Student: The target is a polyketide cyclase / dehydrase and lipid transport protein from Mycobacterium aquaticum, or possibly one domain of it: MIEIGSRKRNLPAPPHVVFHDLVSPRSAGVRSWLHLLDDEVAPDVLERQESGHVVWSSLWPRRVDARITFELRQGGPGGGTDLRWTLTVDEPAPDESLTGHMRKRINTLIHAKLRYTYGQ

The starting design is a 78-residue minibinder: QNLTDEENDRRDYRGVAKYFLDDPADFRRVEGPEMANALGSLFEKVSGIPTSEITEAEFSELFDKYYPQFAAIFKKFD

Folding the sequences together gives this model.
Amino acid sequence: MIEIGSRKRNLPAPPHVVFHDLVSPRSAGVRSWLHLLDDEVAPDVLERQESGHVVWSSLWPRRVDARITFELRQGGPGGGTDLRWTLTVDEPAPDESLTGHMRKRINTLIHAKLRYTYGQ
Amino acid sequence: QNLTDEENDRRDYRGVAKYFLDDPADFRRVEGPEMANALGSLFEKVSGIPTSEITEAEFSELFDKYYPQFAAIFKKFD
């Protein structure tokens, strides 16, 4: 298992709120922020530790071995949550184009769509 | 491996730019026409050739040389 992507950004919400959104079931129909593409699937929450970390199964049927690990920390002086996602796969890694696409999708879902729900 | 946040961002942006060059139609479908147009225009401006003609070696040199301009596009659409 190898790391093929990681990004840390602050989200303007406390860790327990971000945690809830990462583990909330998509079946509730109120999770408009998790806008999946036609070739993506909803993740399962494989691991969880309250306000600490969450592990998702792959979004991509093309790479079912992919895992997305979210690490949550209380934000610094500005508050909120410092969220780090880390993308891992089994060897071999996807080519650079697919890896770039996968990273961008995570960034869009988390640091655009989810972030937007916490306000402007 | 433990990359800095800036190194992770650069790796991320490089992969997205490569994705655009390898499959611009799919990129446009997934990421939208505005970002596709911005990347296409930047690649043509900095390379002086059509994006379909940019080789792997040329891409690596152009991305490194013009990284601030690529990063500005990606940050605008983050």

Where do they meet?

Tutor: The binder's first helix lies across the target's helical stretch from Glu96 to Arg103 and Lys104, reaching strand residues Arg7 and Arg9. Its second helix approaches the target loop around Leu37. Every structure and outcome here is computed, not measured. Each step mutates the best binder so far, called the reference.

Student: What happens with arginine 14 to asparagine and methionine 35 to phenylalanine?

Tutor: Arg14 forms a salt bridge with target Glu96, and Met35 rests against target Lys104. The pair scores far below the reference, with no reliable pose. Lost charge pairing or a bulky ring could be responsible; this step cannot separate them.

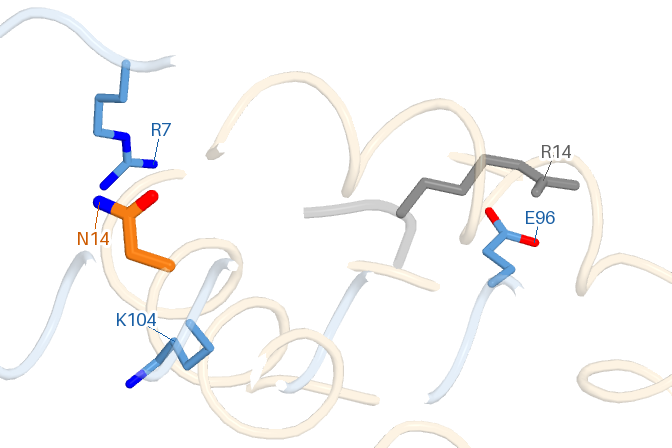
Arginine 14 to asparagine near target Arg7, Glu96 and Lys104, with the old side chain gray, the new one orange and target residues blue. The close-ups each come from a single predicted structure, whose polar contacts are dashed; the text goes by what most predictions agree on, which may be fewer bonds.

Student: And tyrosine 19 to histidine with phenylalanine 77 to valine?

Tutor: Tyr19 lies against target Ser97 and His101, while Phe77 has no lasting target contact. This variant falls far below the reference, and its placement is uncertain. Smaller side chains might weaken both the interface and the binder's own packing.

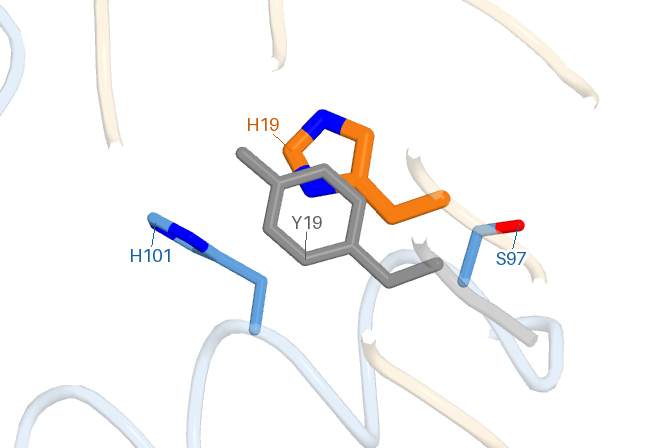
Tyrosine 19 to histidine beside target Ser97 and His101.

Student: What about arginine 11 to glutamine?

Tutor: Arg11 pairs with target Glu3 and leans on target Arg103, despite their shared charge. Glutamine scores far below the reference and gives no dependable pose. Arginine's reach and flat, stackable tip may matter more than the repulsion.

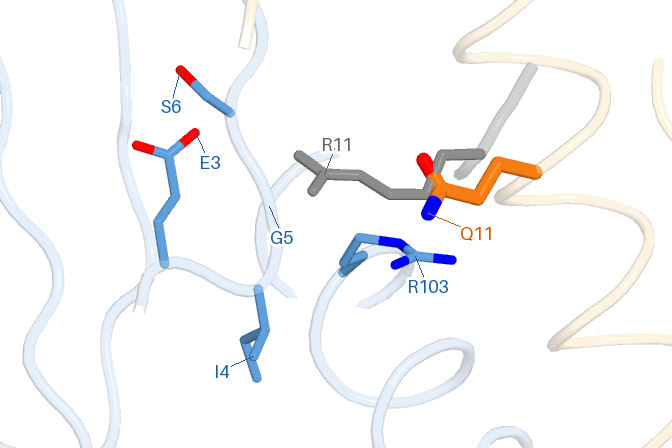
Arginine 11 to glutamine near target Glu3 and Arg103.

Student: How does isoleucine 49 to lysine fare?

Tutor: Ile49 sits in a binder loop, without steady target contact. The mutation scores far above the reference, so this design replaces it. Lys49 makes no steady contact either, leaving the gain unexplained by the interface. Perhaps a charged side chain suits that loop better.

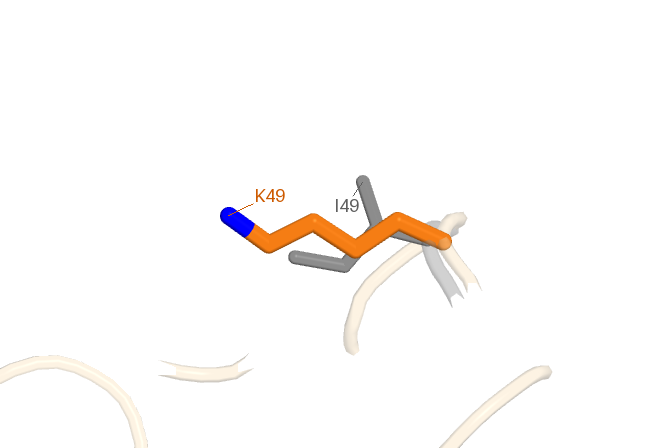
Isoleucine 49 to lysine, with no target residue close enough to draw.

Student: With Lys49 kept, what about aspartate 9 to glutamate and glutamate 31 to proline?

Tutor: Asp9 makes a salt bridge with target Arg7, and Glu31 with target Lys104. Together the mutations land far below the reference. The pose shifts, Glu9 only grazes Arg7, and Pro31 has no stable contact. Proline may distort the second helix, though either mutation could contribute.

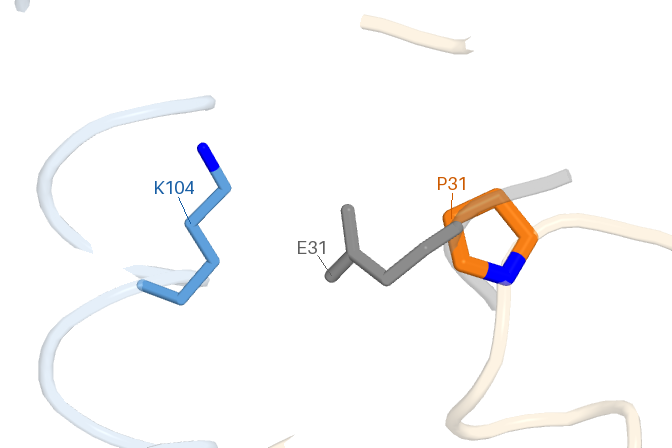
Glutamate 31 to proline near target Lys104.

Student: Suppose we take aspartate 12 to asparagine and aspartate 22 to glutamate?

Tutor: Asp12 bridges target Arg7 and Arg103. Asp22 hydrogen-bonds to target Ser97, near the like-charged target Asp95. The score is far below the reference. Asn12 touches Arg103 but forms neither salt bridge, while Glu22 keeps the hydrogen bond. Removing an acid between arginines seems costly, although it is not isolated here.

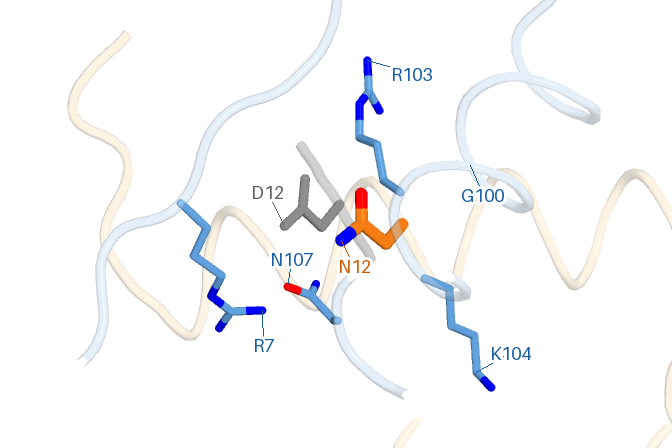
Aspartate 12 to asparagine among target Arg7, Arg103 and Lys104.

Student: What does valine 30 to isoleucine do?

Tutor: Val30 nestles against target Leu37 and His101. Isoleucine puts the design far below the reference. It keeps Leu37 but trades His101 for target Asp38 and Asp39, and binder Arg29 loses its salt bridge to Asp39. The extra carbon may push this helix out of its fit.

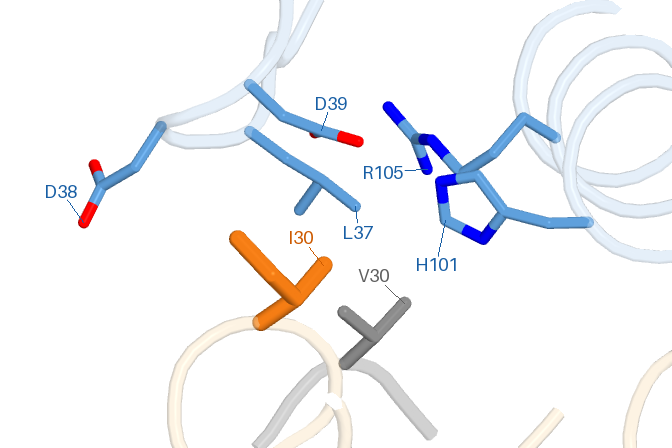
Valine 30 to isoleucine near target Leu37, Asp38, Asp39 and His101.

Student: And glutamate 31 to threonine?

Tutor: Glu31 both touches target Lys104 and pairs with its charge. This scores far below the reference. Thr31 still touches the lysine, but the salt bridge goes, as does binder Asp12's bridge to target Arg103. Threonine, short and poor at forming helices, probably offers little in exchange.

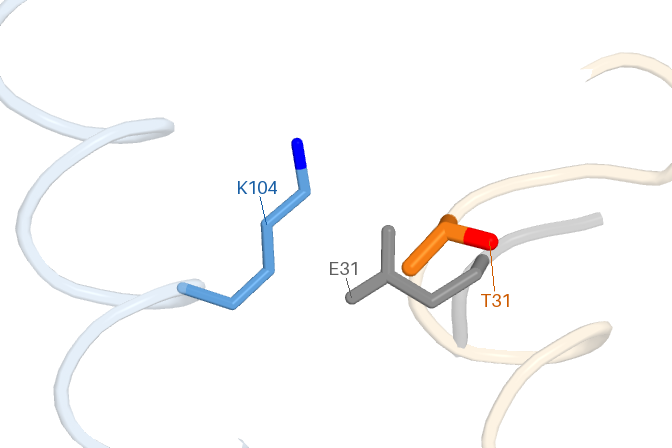
Glutamate 31 to threonine beside target Lys104.

Student: What about arginine 29 to lysine?

Tutor: Arg29 forms a salt bridge with target Asp39. Lysine comes out far below the reference. It merely brushes target Asp38, and binder Val30 leaves target His101. The charge is unchanged, so arginine's longer, broader tip may help position this helix.

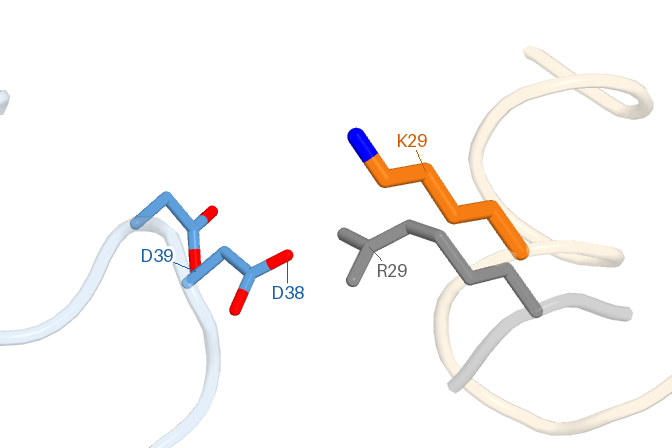
Arginine 29 to lysine near target Asp38 and Asp39.

Student: How about arginine 11 to glycine?

Tutor: In this reference, Arg11 lies against target Arg103 without the Glu3 pairing. Glycine scores far below it, and no convincing pose emerges. As with glutamine, losing arginine's packing is a plausible cause, and glycine also tends to loosen helices.

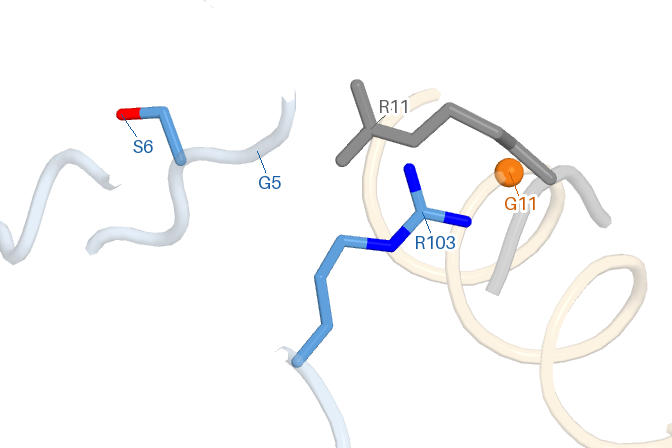
Arginine 11 to glycine near target Ser6 and Arg103.

Student: And glycine 15 to histidine?

Tutor: Gly15 only skims target Glu96, Ser97 and Gly100. With histidine, the score drops far below the reference and the binder cannot be placed confidently. The helices probably approach too closely here to admit a ring.

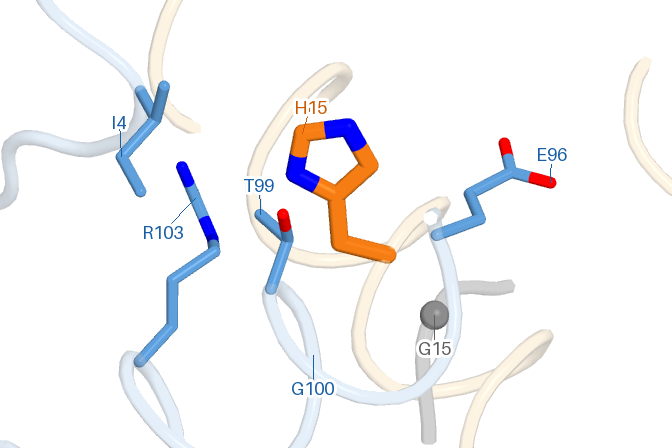
Glycine 15 to histidine facing target Glu96, Gly100 and Arg103.

Student: What comes of valine 16 to methionine?

Tutor: Val16 rests on target Lys104. The variant scores far below the reference. Met16 reaches target Gly100 and His101 as well, but binder Glu31 loses its hold on Lys104. The longer chain may crowd its neighbours at the interface.

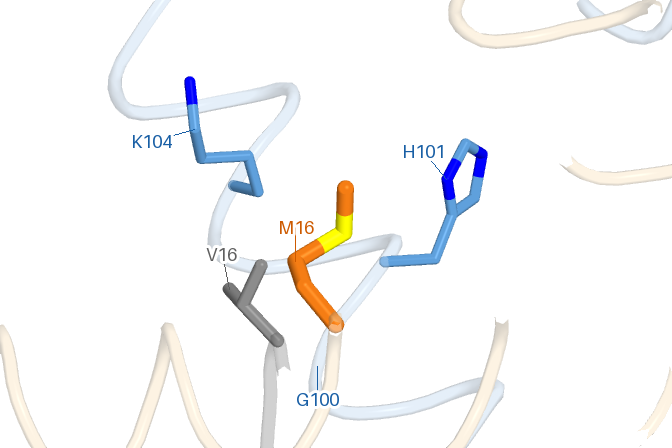
Valine 16 to methionine beside target Gly100, His101 and Lys104.

Student: What about aspartate 12 to tryptophan?

Tutor: Asp12 pairs with target Arg7 and Arg103. Tryptophan ends up far below the reference. Its ring spreads over both arginines and target Lys104 and Asn107, but the salt bridges vanish and binder Arg11 leaves Arg103. Together with the asparagine variant, this suggests the basic patch favors a small acid.

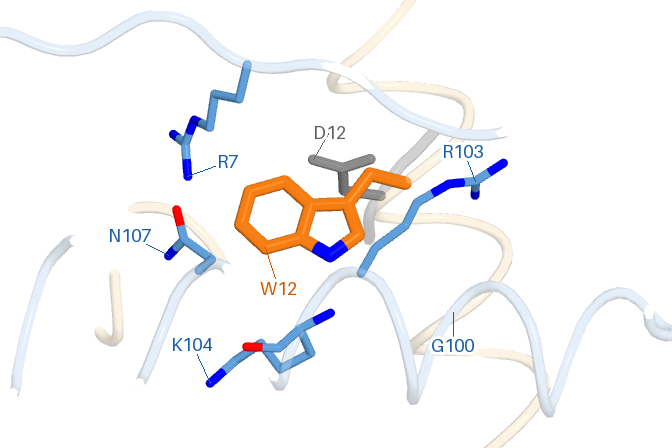
Aspartate 12 to tryptophan among target Arg7, Arg103, Lys104 and Asn107.

Student: And aspartate 9 to tryptophan with arginine 29 to lysine?

Tutor: Asp9 pairs with target Arg7, and Arg29 with target Asp39. The combination scores plainly below the reference. Trp9 lies on Arg7, Lys29 has no steady contact, and binder Arg11 regains target Glu3. The drop is smaller than with Lys29 alone, so tryptophan may partly compensate, perhaps by stacking on the arginine.

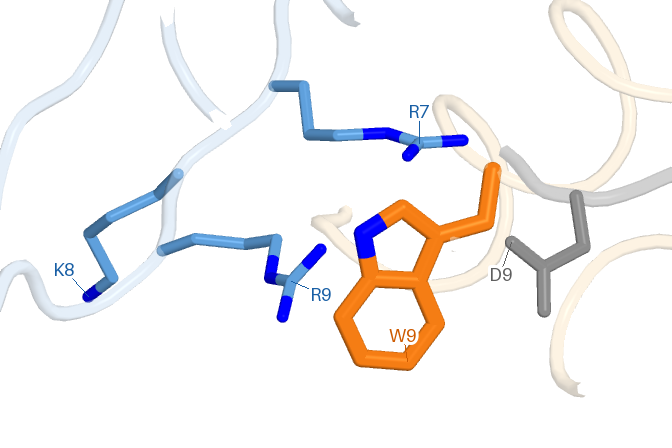
Aspartate 9 to tryptophan near target Arg7, Lys8 and Arg9.

Student: What about tyrosine 19 to phenylalanine and aspartate 22 to leucine?

Tutor: Both original residues touch target Ser97, Asp22 through a hydrogen bond, and Tyr19 also meets target His101. The result is far below the reference, without a trustworthy pose. Stripping polar groups may suit this polar patch poorly, but neither mutation is tested alone.

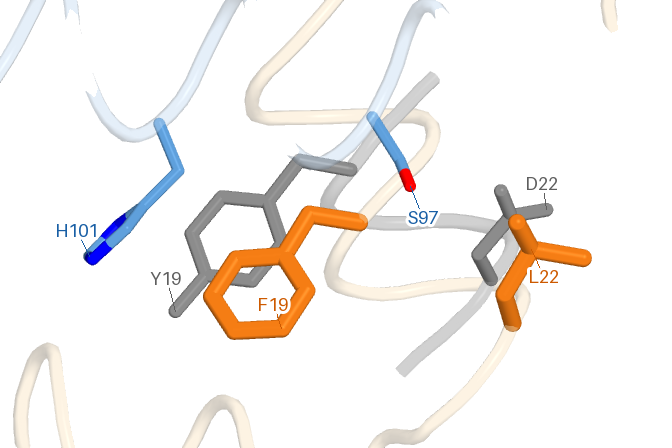
Tyrosine 19 to phenylalanine and aspartate 22 to leucine near target Ser97 and His101.

Student: How do glycine 15 to lysine and glutamate 31 to tyrosine fare?

Tutor: Gly15 lightly touches the target helix around Gly100, and Glu31 pairs with target Lys104. They score far below the reference, and the pose is unresolved. The histidine result makes crowding at position 15 a reasonable suspect, leaving tyrosine's effect unclear.

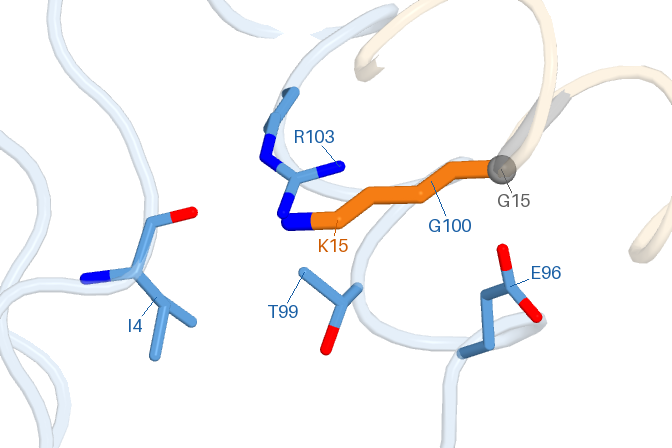
Glycine 15 to lysine facing target Glu96, Gly100 and Arg103.

Student: And glutamate 31 to tyrosine with glycine 40 to glutamine?

Tutor: Glu31 has its salt bridge to target Lys104, while Gly40, in the third helix, has no steady target contact. This pair scores plainly above the reference and is carried forward. Tyr31 packs against target Leu37 and His101 and hydrogen-bonds to the histidine. Binder Asp5 gains salt bridges to target Arg7 and Arg9, while Arg29 loses target Asp39 and Val30 leaves His101.

Tyrosine may replace those lost contacts in a way that proline and threonine cannot. Gln40 stays off the target but could steady its helix, so neither mutation gets sole credit.

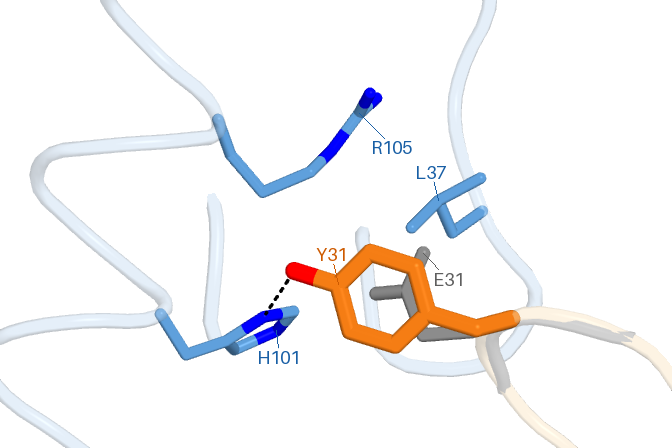
Glutamate 31 to tyrosine near target Leu37, His101 and Arg105.

Student: What about lysine 18 to isoleucine and aspartate 78 to asparagine?

Tutor: Lys18 leans on target Glu96. Asp78 pairs with target Lys104 and hydrogen-bonds to target Thr108. The variant scores about level with the reference, which stays. Ile18 still touches Glu96, and Asn78 keeps the hydrogen bond but loses the salt bridge. Binder Asp22 also loses its bond to target Ser97. These charges and that bond may be dispensable, or opposing effects may cancel.

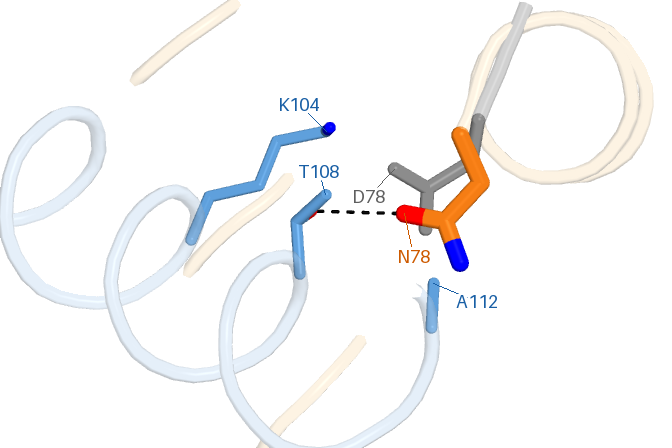
Aspartate 78 to asparagine near target Lys104 and Thr108.

Student: Which design is best overall?

Tutor: The one combining isoleucine 49 to lysine, glutamate 31 to tyrosine and glycine 40 to glutamine: QNLTDEENDRRDYRGVAKYFLDDPADFRRVYGPEMANALQSLFEKVSGKPTSEITEAEFSELFDKYYPQFAAIFKKFD

It scores far above the start, with a confidently predicted interface.

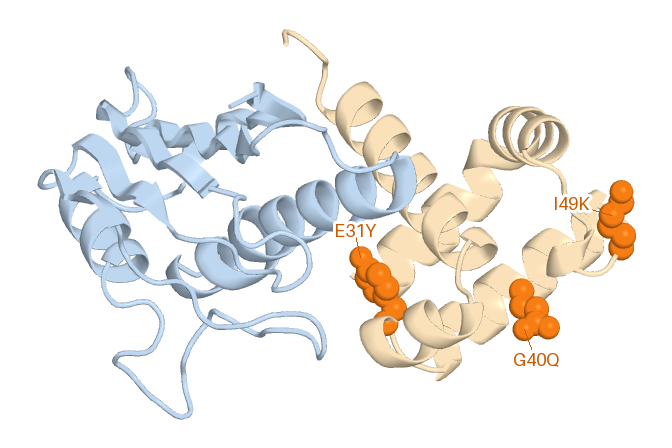
The final complex, with the target pale blue, the binder pale orange and side chains that differ from the start as orange spheres.

Student: So what does this target want from a binder?

Tutor: The predictions favor a closely fitted first helix. Its acids, Asp5, Asp9 and especially Asp12, meet the target's basic patch of Arg7, Arg9 and Arg103. Arg11 lies along target Arg103, glycine at 15 leaves room for the target helix, and compact Val16 rests on target Lys104. Arg14 against target Glu96 and Tyr19 against target Ser97 and His101 look worth keeping, though they change only in paired mutations.

In the second helix, the predictions favor valine at 30 and tyrosine at 31, beside target Leu37 and His101. Away from the interface, they favor Lys49, and Gln40 at least alongside Tyr31. Positions 18 and 78 appear more tolerant.

Avoid bulk at 15, longer side chains at 16 and 30, a neutral residue at 12, and replacing Arg11 or Arg29. Touching more target residues does not by itself improve predicted binding.